# Minibinder design against a DUF2241 domain-containing protein

Target sequence: MKGEKDLHTLLRTMKPKHNIGDYVFCVIHDFTGINMDDIVLFFKEQEGTTIIIKKELADHLKLDYSFVSGWITLTVHSSLEAIGLTAAFSAALSEAGISCNVVAAFYHDHIFVPKEDTPKAIEVLNRFSA

Starting binder: GGHSMSPKEMEKAAKKAIKKLDKLLKENRKKLSKEERKSIKSTLKDAKELLEAGELDIKMAAYIAAIEALIEKLQ

Folding the sequences together gives this model.
């Protein structure tokens, strides 16, 4: 599947999607007691496996986390322009004083921002398509 | 939070980034597909238009970052 390559077009036609729920980053050392369908992402590190899951699940499993995130999906993708698109969105959020974690997945880029900043992050990202 | 650039700093950064990517586009013409060259030219045009309009805000910051990422890839 070939994604959109033109940054101008990507920025104007892309609509950020706010995924329902509150999400947290936790560290686990095995998947015991965790349904794989509830894991948004896992990433193996030397210190353990980072997972992204809903806050409610982490609380139920008594897993530690340091902050709560909103999950925003960028609805378009491209090969070369995906690098430029991510850089553009990250810089826009940074200029607005919003921290973000970016996950560049196969189909889409995903952005995790502090829960408190999620409405403002959506507003900032929507300025490109207005 | 940290505010990253004043409008004057942003103007200088934009001019420098545009000039460098324009140069790299010419130097890498044969290594880039027609579609890639068209996309880079469109990005440069947008940044130049924002600069000419004096739009030195969130959008310009985004275009500077995109241009810098492209420069990094093409060097």
């Amino acid at each position: 599947m070939k994604g959109e390559k033109d940054l101008h077009t990507l920025l104007r036609t892309m609509k950020p999607k706010h995924n329902i729920g509150d999400y947290v980053f936790c560290v686990i050392h095995d998947f015991t007691g965790i349904n794989m369908d509830d894991i948004v992402l896992f990433f193996k590190e030397q210190e353990g496996t980072t997972i992204i899951i809903k806050k409610e699940l982490a609380d139920h499993l008594k897993l530690d986390y340091s902050f709560v995130s909103g999950w925003i999906t960028l609805t378009v993708h491209s090969s070369l322009e995906a690098i430029g698109l991510t850089a553009a969105f990250s810089a826009a959020l940074s200029e607005a004083g919003i921290s973000c974690n970016v996950v560049a997945a196969f189909y889409h880029d995903h952005i995790f921002v502090p829960k408190e900043d999620t409405p403002k992050a959506i507003e900032v990202l929507n300025r490109f398509s207005a | 939070g940290g505010h990253s650039m004043s409008p004057k700093e942003m103007e200088k950064a934009a001019k420098k980034a545009i000039k460098k990517l324009d140069k790299l586009l010419k130097e890498n013409r044969k290594k880039l597909s027609k579609e890639e060259r068209k996309s880079i030219k469109s990005t440069l045009k947008d940044a130049k238009e924002l600069l000419e309009a004096g739009e030195l805000d969130i959008k310009m910051a985004a275009y500077i970052a995109a241009i810098e990422a492209l420069i990094e890839k093409l060097q």

All structures and binding outcomes here come from computation, and none from experiment.

## 1. H3F+A62R+A66I

H3F+A62R+A66I ranks lower than the starting design, and no reliable complex is predicted. The binder's H3 is a loop residue that only grazes target E95, while A62 and A66 in helix 3 lie against target A88 and F128, and G84, respectively. Larger side chains may hold this helix away from the target, but the three mutations cannot be separated.

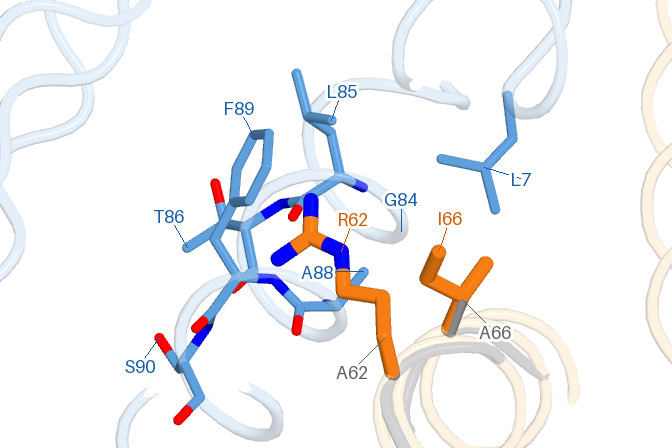
A62R and A66I laid onto the earlier pose near target L7, G84 and A88, with old side chains gray, new ones orange and target residues blue. In every panel, a dashed line is a polar contact in that particular model; the text follows the consensus of the predictions, so the two can differ.

## 2. D57P

D57P brings a predicted gain and becomes the current lead. The aspartate, at the start of helix 3, has no steady target contact, whereas the proline rests against target E95. Binder K59 also gains contact with target R127, although binder S4 loses its hydrogen bond to E95. Proline often suits the first turn of a helix, and removing a negative charge near a glutamate may also help.

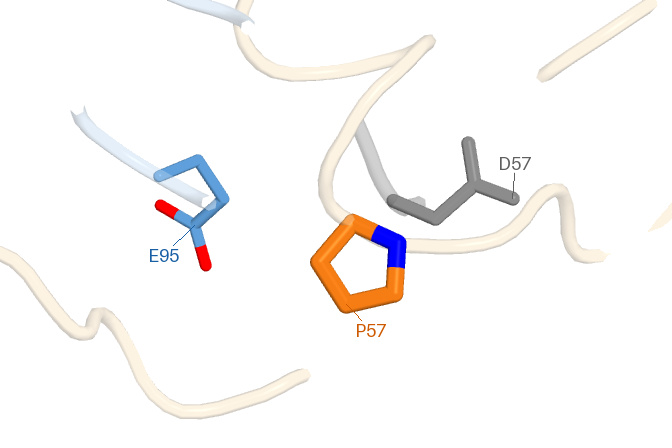
D57P beside target E95.

## 3. A66Q+L70M+K73V

With A66Q+L70M+K73V, the design ranks far lower than the current lead. All three positions line helix 3, where A66 meets target G84, and L70 and K73 lean on target I83. The variant's placement is uncertain, so the contacts do not reveal which mutation is responsible.

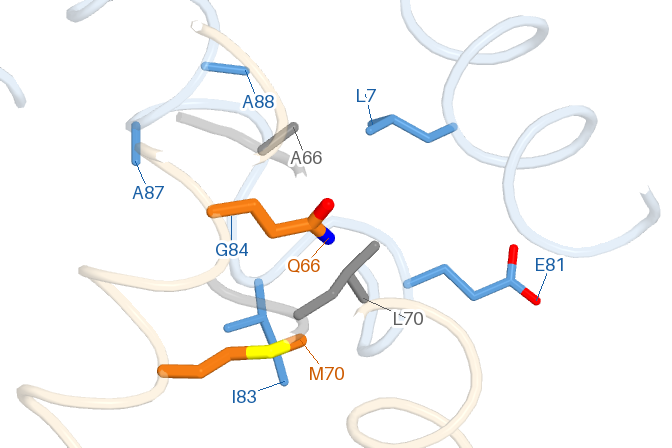
A66Q and L70M near target L7, I83 and G84.

## 4. D46S+A62I+A66V

D46S+A62I+A66V gives a large predicted loss, with no dependable binding mode. In the current lead, D46 in helix 2 lies against target H8 and hydrogen-bonds to it, and a shorter serine may not reach. The other mutations replace two interface alanines with β-branched residues, which are bulkier and less favorable in a helix.

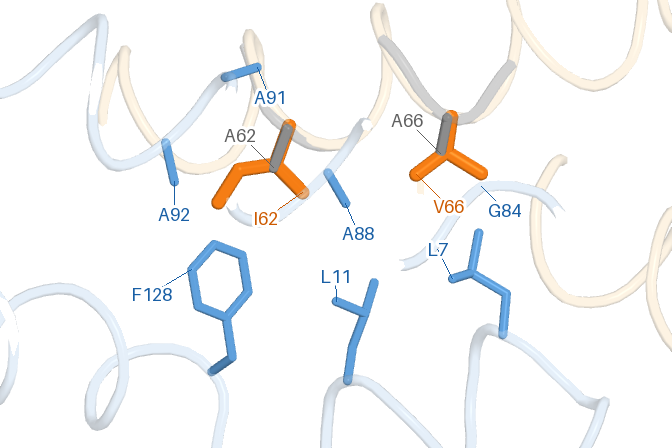
A62I and A66V laid onto the earlier pose near target G84, A88 and F128.

## 5. I58F

I58F ranks far lower. The isoleucine, near the start of helix 3, nestles against target A92, E95 and V124, while the phenylalanine variant has no well-defined position on the target. The ring is also hydrophobic, so the likelier difficulty is its size or shape with the neighboring binder residues as they stand.

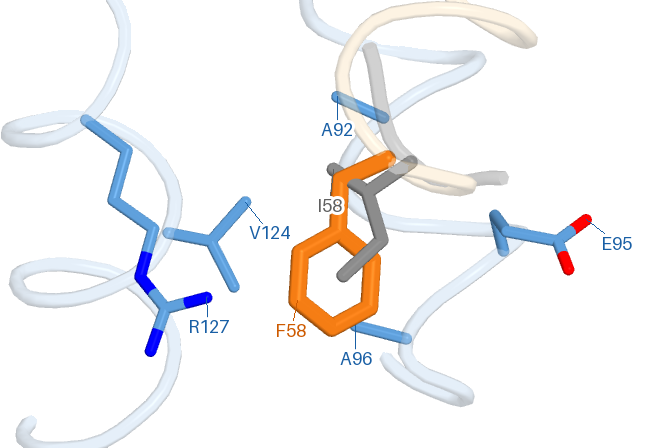
I58F near target A92, E95 and V124.

## 6. I58Q+K59R+L70F

The prediction for I58Q+K59R+L70F is a large loss, and the docking is unreliable. Glutamine puts a polar group on the partly hydrophobic patch under I58. Arginine replaces a lysine that contacts target R127 and F128 and hydrogen-bonds to the R127 backbone, and phenylalanine enlarges the side chain facing target I83. Any of these could contribute.

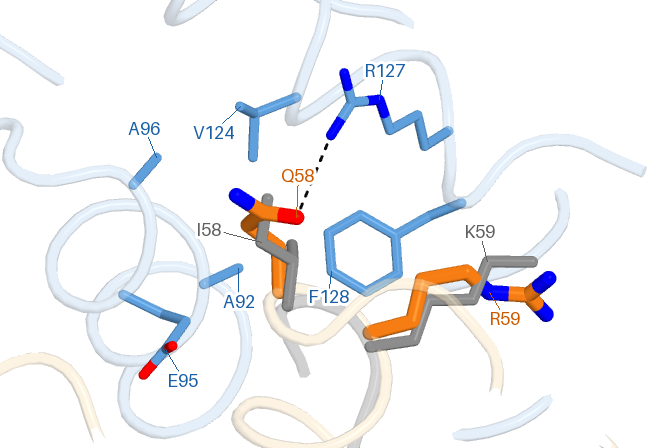
I58Q and K59R near target A92, V124, R127 and F128.

## 7. A61V

A61V alone causes a large predicted loss. The alanine in helix 3 sits against target E95, and with valine the model no longer settles on a complex. This suggests a snug spot with little tolerance for a branched side chain.

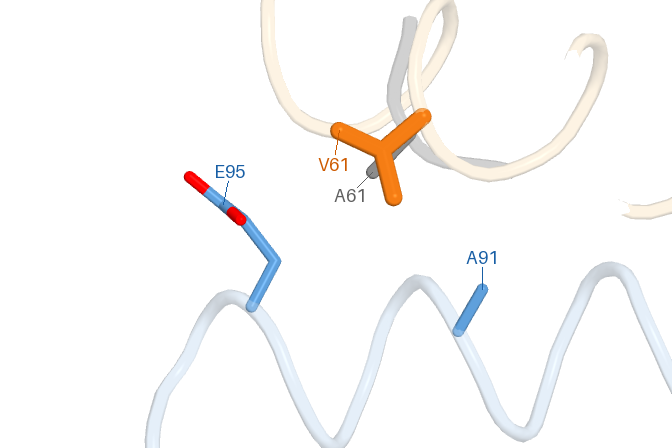
A61V near target A91 and E95.

## 8. A66F

A66F ranks well below the current lead. The alanine lies over target G84, whose lack of a side chain lets helix 3 come close. No trustworthy pose emerges with phenylalanine, perhaps because this version of the binder cannot settle in a way that accommodates the ring.

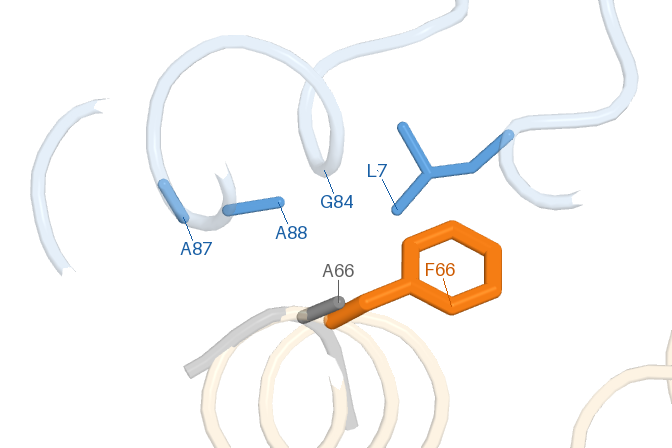
A66F near target L7, G84 and A88.

## 9. L70E

A large predicted loss follows from L70E. The leucine makes a hydrophobic contact between helix 3 and target I83, and the glutamate variant cannot be placed with confidence. A charged carboxylate is probably a poor partner for that nonpolar surface.

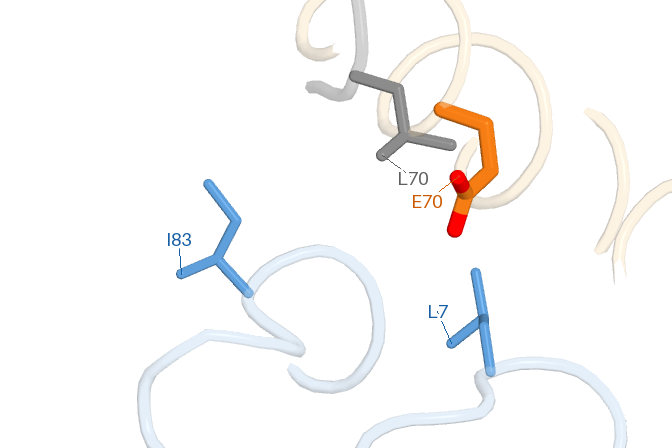
L70E near target L7 and I83.

## 10. A62G+A66F

A62G+A66F ranks far lower, again without a credible complex. Glycine removes the methyl group that meets target A88 and F128, while phenylalanine adds bulk one turn along, over target G84. Trimming position 62 therefore does not rescue the A66F mutation of round 8.

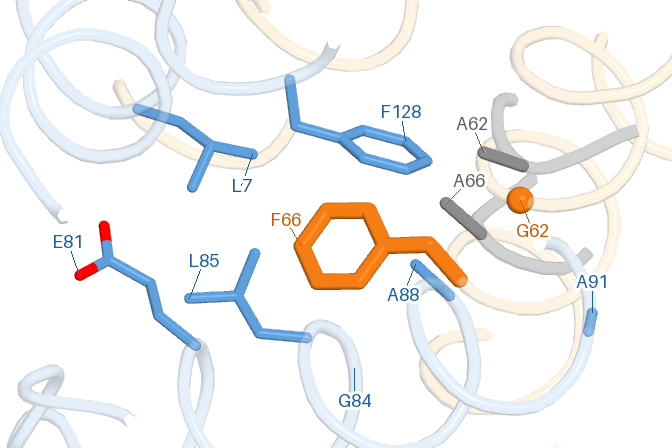
A62G and A66F near target G84, A88 and F128.

## 11. I58S+A62V

For I58S+A62V the result is a large predicted loss and an unresolved pose. Serine gives up most of the hydrophobic surface that I58 offers to target A92 and V124, and valine may crowd target A88 and F128. Neither mutation is tested separately.

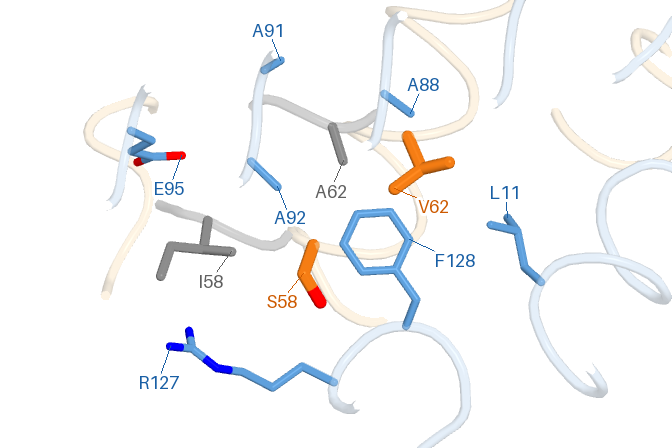
I58S and A62V near target A88, A92, E95 and F128.

## 12. I58F+A62G

I58F+A62G ranks far higher and takes over as the current lead, which keeps D57P. F58 retains the isoleucine's contacts with target A92, E95 and V124 and extends to R127. G62 only skims target A88, A91, A92 and F128.

Elsewhere, binder D46 forms a salt bridge with target R12, binder Y63 reaches target F128, and binder S42 replaces D46 in packing against target H8. Binder P57 leaves E95, and K59 loses its hydrogen bond to the R127 backbone.

The only difference from round 5 is A62G, so the glycine is what makes F58 workable. Removing a methyl group one turn away plausibly lets helix 3 sit closer and seat the ring. Whether A62G would help without F58 is not established.

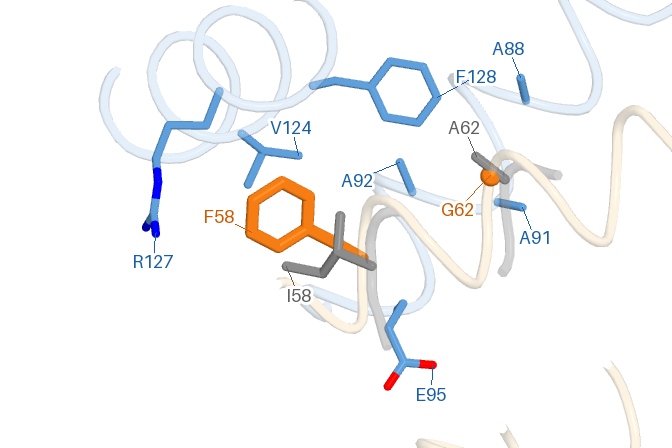
I58F and A62G near target A88, A92, E95, V124, R127 and F128.

## 13. M5N+F58I+K59R

M5N+F58I+K59R produces a large predicted loss against the new lead, leaving the binding mode uncertain. M5 is a loop residue at the fringe of target E95, and K59 now contacts target F128 and hydrogen-bonds to its backbone. Restoring I58 beside G62 may leave the site underfilled, though the other two mutations could also be at fault.

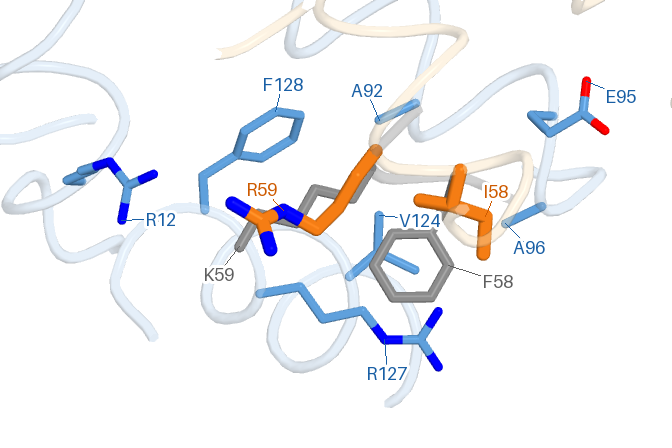
F58I and K59R near target A92, V124, R127 and F128.

## 14. A66F+K73R

A66F+K73R ranks far below the current lead. F66 reaches beyond target G84 to L7 and L11, but binder L70 loses its own contact with L7. R73 gives up the lysine's contact with target I83 and only brushes L80 and E81, while binder D46 regains packing against target H8. These exchanges do not clearly account for so large a drop.

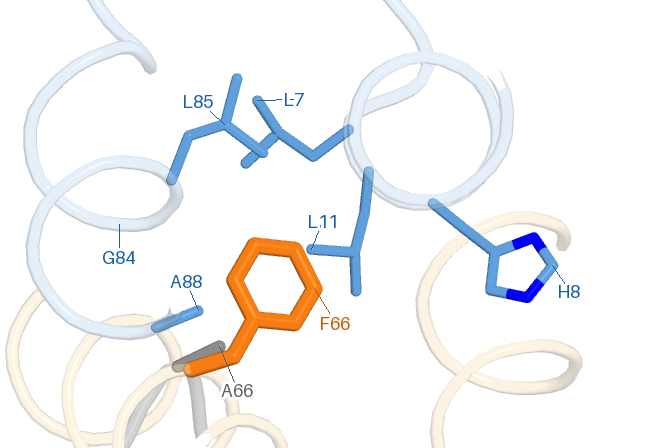
A66F near target L7, L11 and G84.

## 15. D46E+A61W+A69V

D46E+A61W+A69V yields a large predicted loss and no convincing pose. Glutamate keeps the charge of D46 but lengthens a side chain already positioned for target H8 and R12. In helix 3, valine enlarges A69, which skims target I83, G84 and A87, and tryptophan adds great bulk against target E95. Round 7 makes A61W a suspect without proving it the cause.

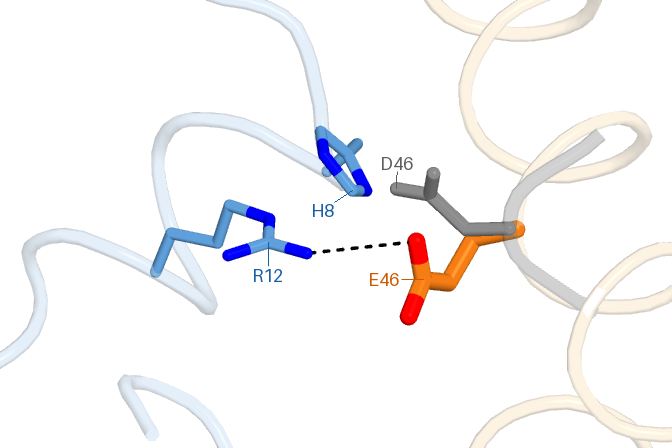
D46E near target H8 and R12.

## 16. A66F

A66F, this time on the lead carrying F58 and G62, ranks far lower. The ring contacts target L7 as well as G84, binder D46 regains packing on target H8, and binder P57 returns to target E95. However, binder Y63 loses target F128 and binder L70 loses L7. The ring may be displacing its neighbors more than adding to the interface.

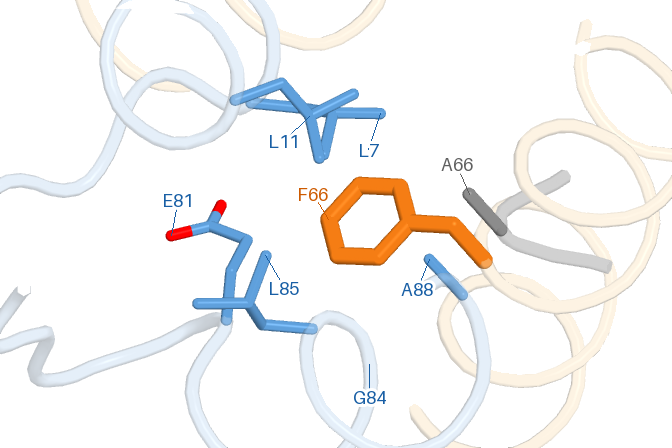
A66F near target L7, G84 and A88.

## 17. S4W+F58W+K59R

S4W+F58W+K59R is a large predicted loss, with the complex poorly defined. Tryptophan at loop position 4 removes the serine hydroxyl that hydrogen-bonds to target E95. W58 may be too large for the site between target A92 and R127, and R59 alters the contact with target F128. Every variant carrying K59R has ranked far lower, but always alongside other mutations.

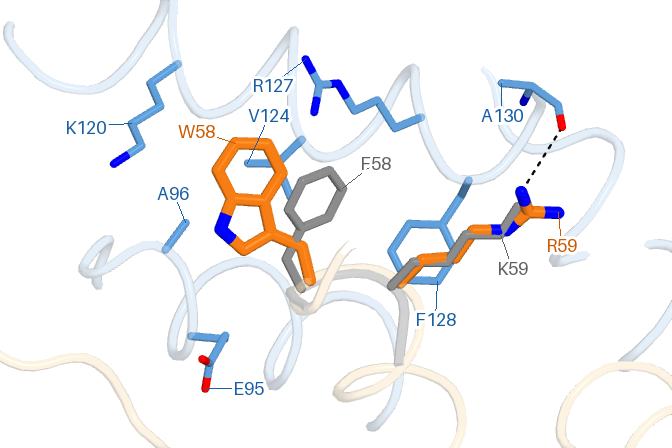
F58W and K59R near target E95, V124, R127 and F128.

## 18. L56Y

With L56Y the design ranks much lower. The leucine, in the loop before helix 3, lightly touches target R127, while the tyrosine finds no steady partner. Binder F58 also loses contact with target A92, so the mutation may act indirectly by disturbing how that ring sits.

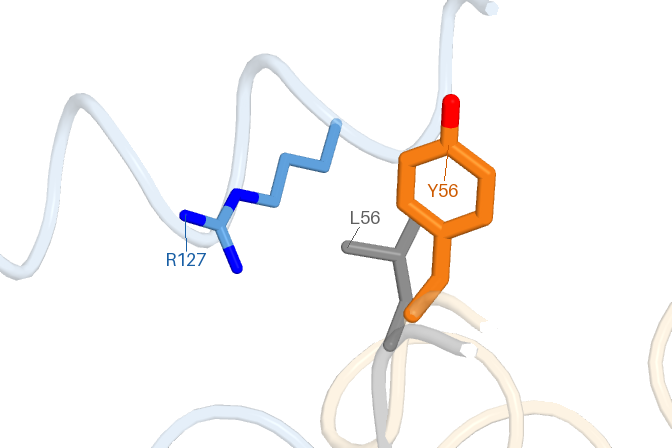
L56Y near target R127.

## 19. K59L+A66F+K73R

K59L+A66F+K73R delivers a predicted gain and becomes the current lead. L59 gives up the lysine's hydrogen bond to the backbone of target F128 but keeps a hydrophobic contact with that residue. F66 now spreads across target L7, L11, G84, L85 and A88. R73 moves from target I83 to E81, lying against it and hydrogen-bonding to its backbone. Binder D46 regains packing against target H8, and binder L70 loses target L7.

This variant differs from round 14 only by K59L, so the leucine turns that pair of mutations from a predicted loss into a gain. It may seat helix 3 so that F66 and R73 engage more fully. K59L is not tested alone, so the separate value of each mutation remains unknown.

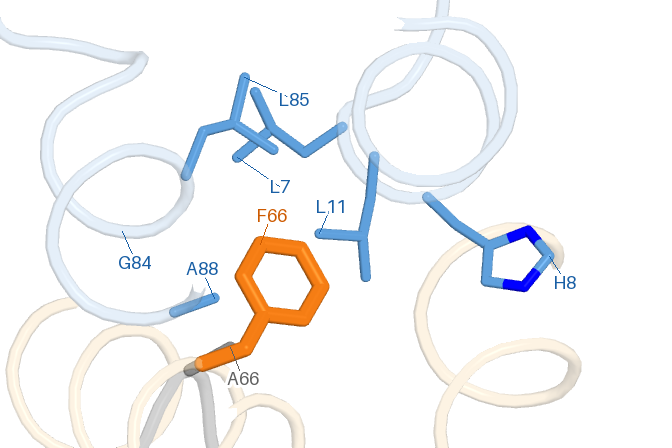
A66F near target L7, L11, G84, L85 and A88.

## The resulting design

The best design comes from round 19 and carries D57P+I58F+K59L+A62G+A66F+K73R. It ranks far higher than the start, and its interface is predicted with confidence.

Final sequence: GGHSMSPKEMEKAAKKAIKKLDKLLKENRKKLSKEERKSIKSTLKDAKELLEAGELPFLMAGYIAFIEALIERLQ

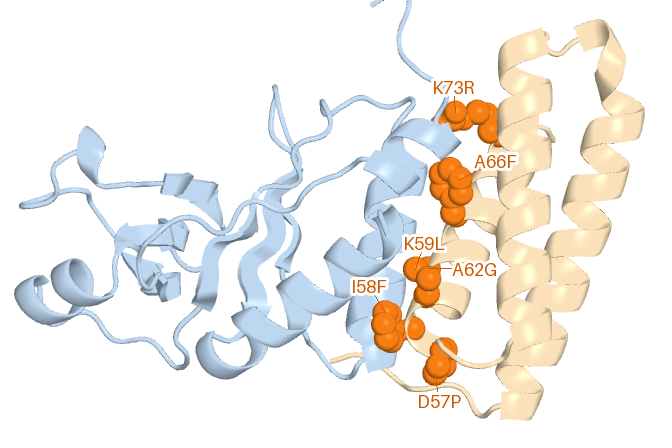
The whole final complex, with the target pale blue, the binder pale orange and side chains that differ from the start as orange spheres.

## What this target wants from a binder

The predictions favor a helix lying close along the target's small residues G84, A87, A88 and A92, with large hydrophobic side chains reaching to either side. Binder F58 covers target A92, E95, V124 and R127, and is favored when position 62 is glycine. Binder F66 covers target L7, L11 and the surface around G84, and is favored only in the design that also has L59 and R73. Binder L59 and Y63 both meet target F128, while A61 and A65 keep the helix face compact.

Polar contacts are favored around the edges: binder D46 with target H8 and R12, binder S4 and the M5 backbone with target E95, and binder R73 with the backbone of target E81. Proline suits binder position 57, at the start of helix 3.

The predictions argue against valine at binder position 61, glutamate at 70 and tyrosine at 56. Larger residues at 62, polar residues at 58 and arginine at 59 also rank lower, though only ever in combination with other mutations. Above all, they disfavor adding an aromatic ring at 58 or 66 alone, since each ranks higher only with accompanying changes along the same helix.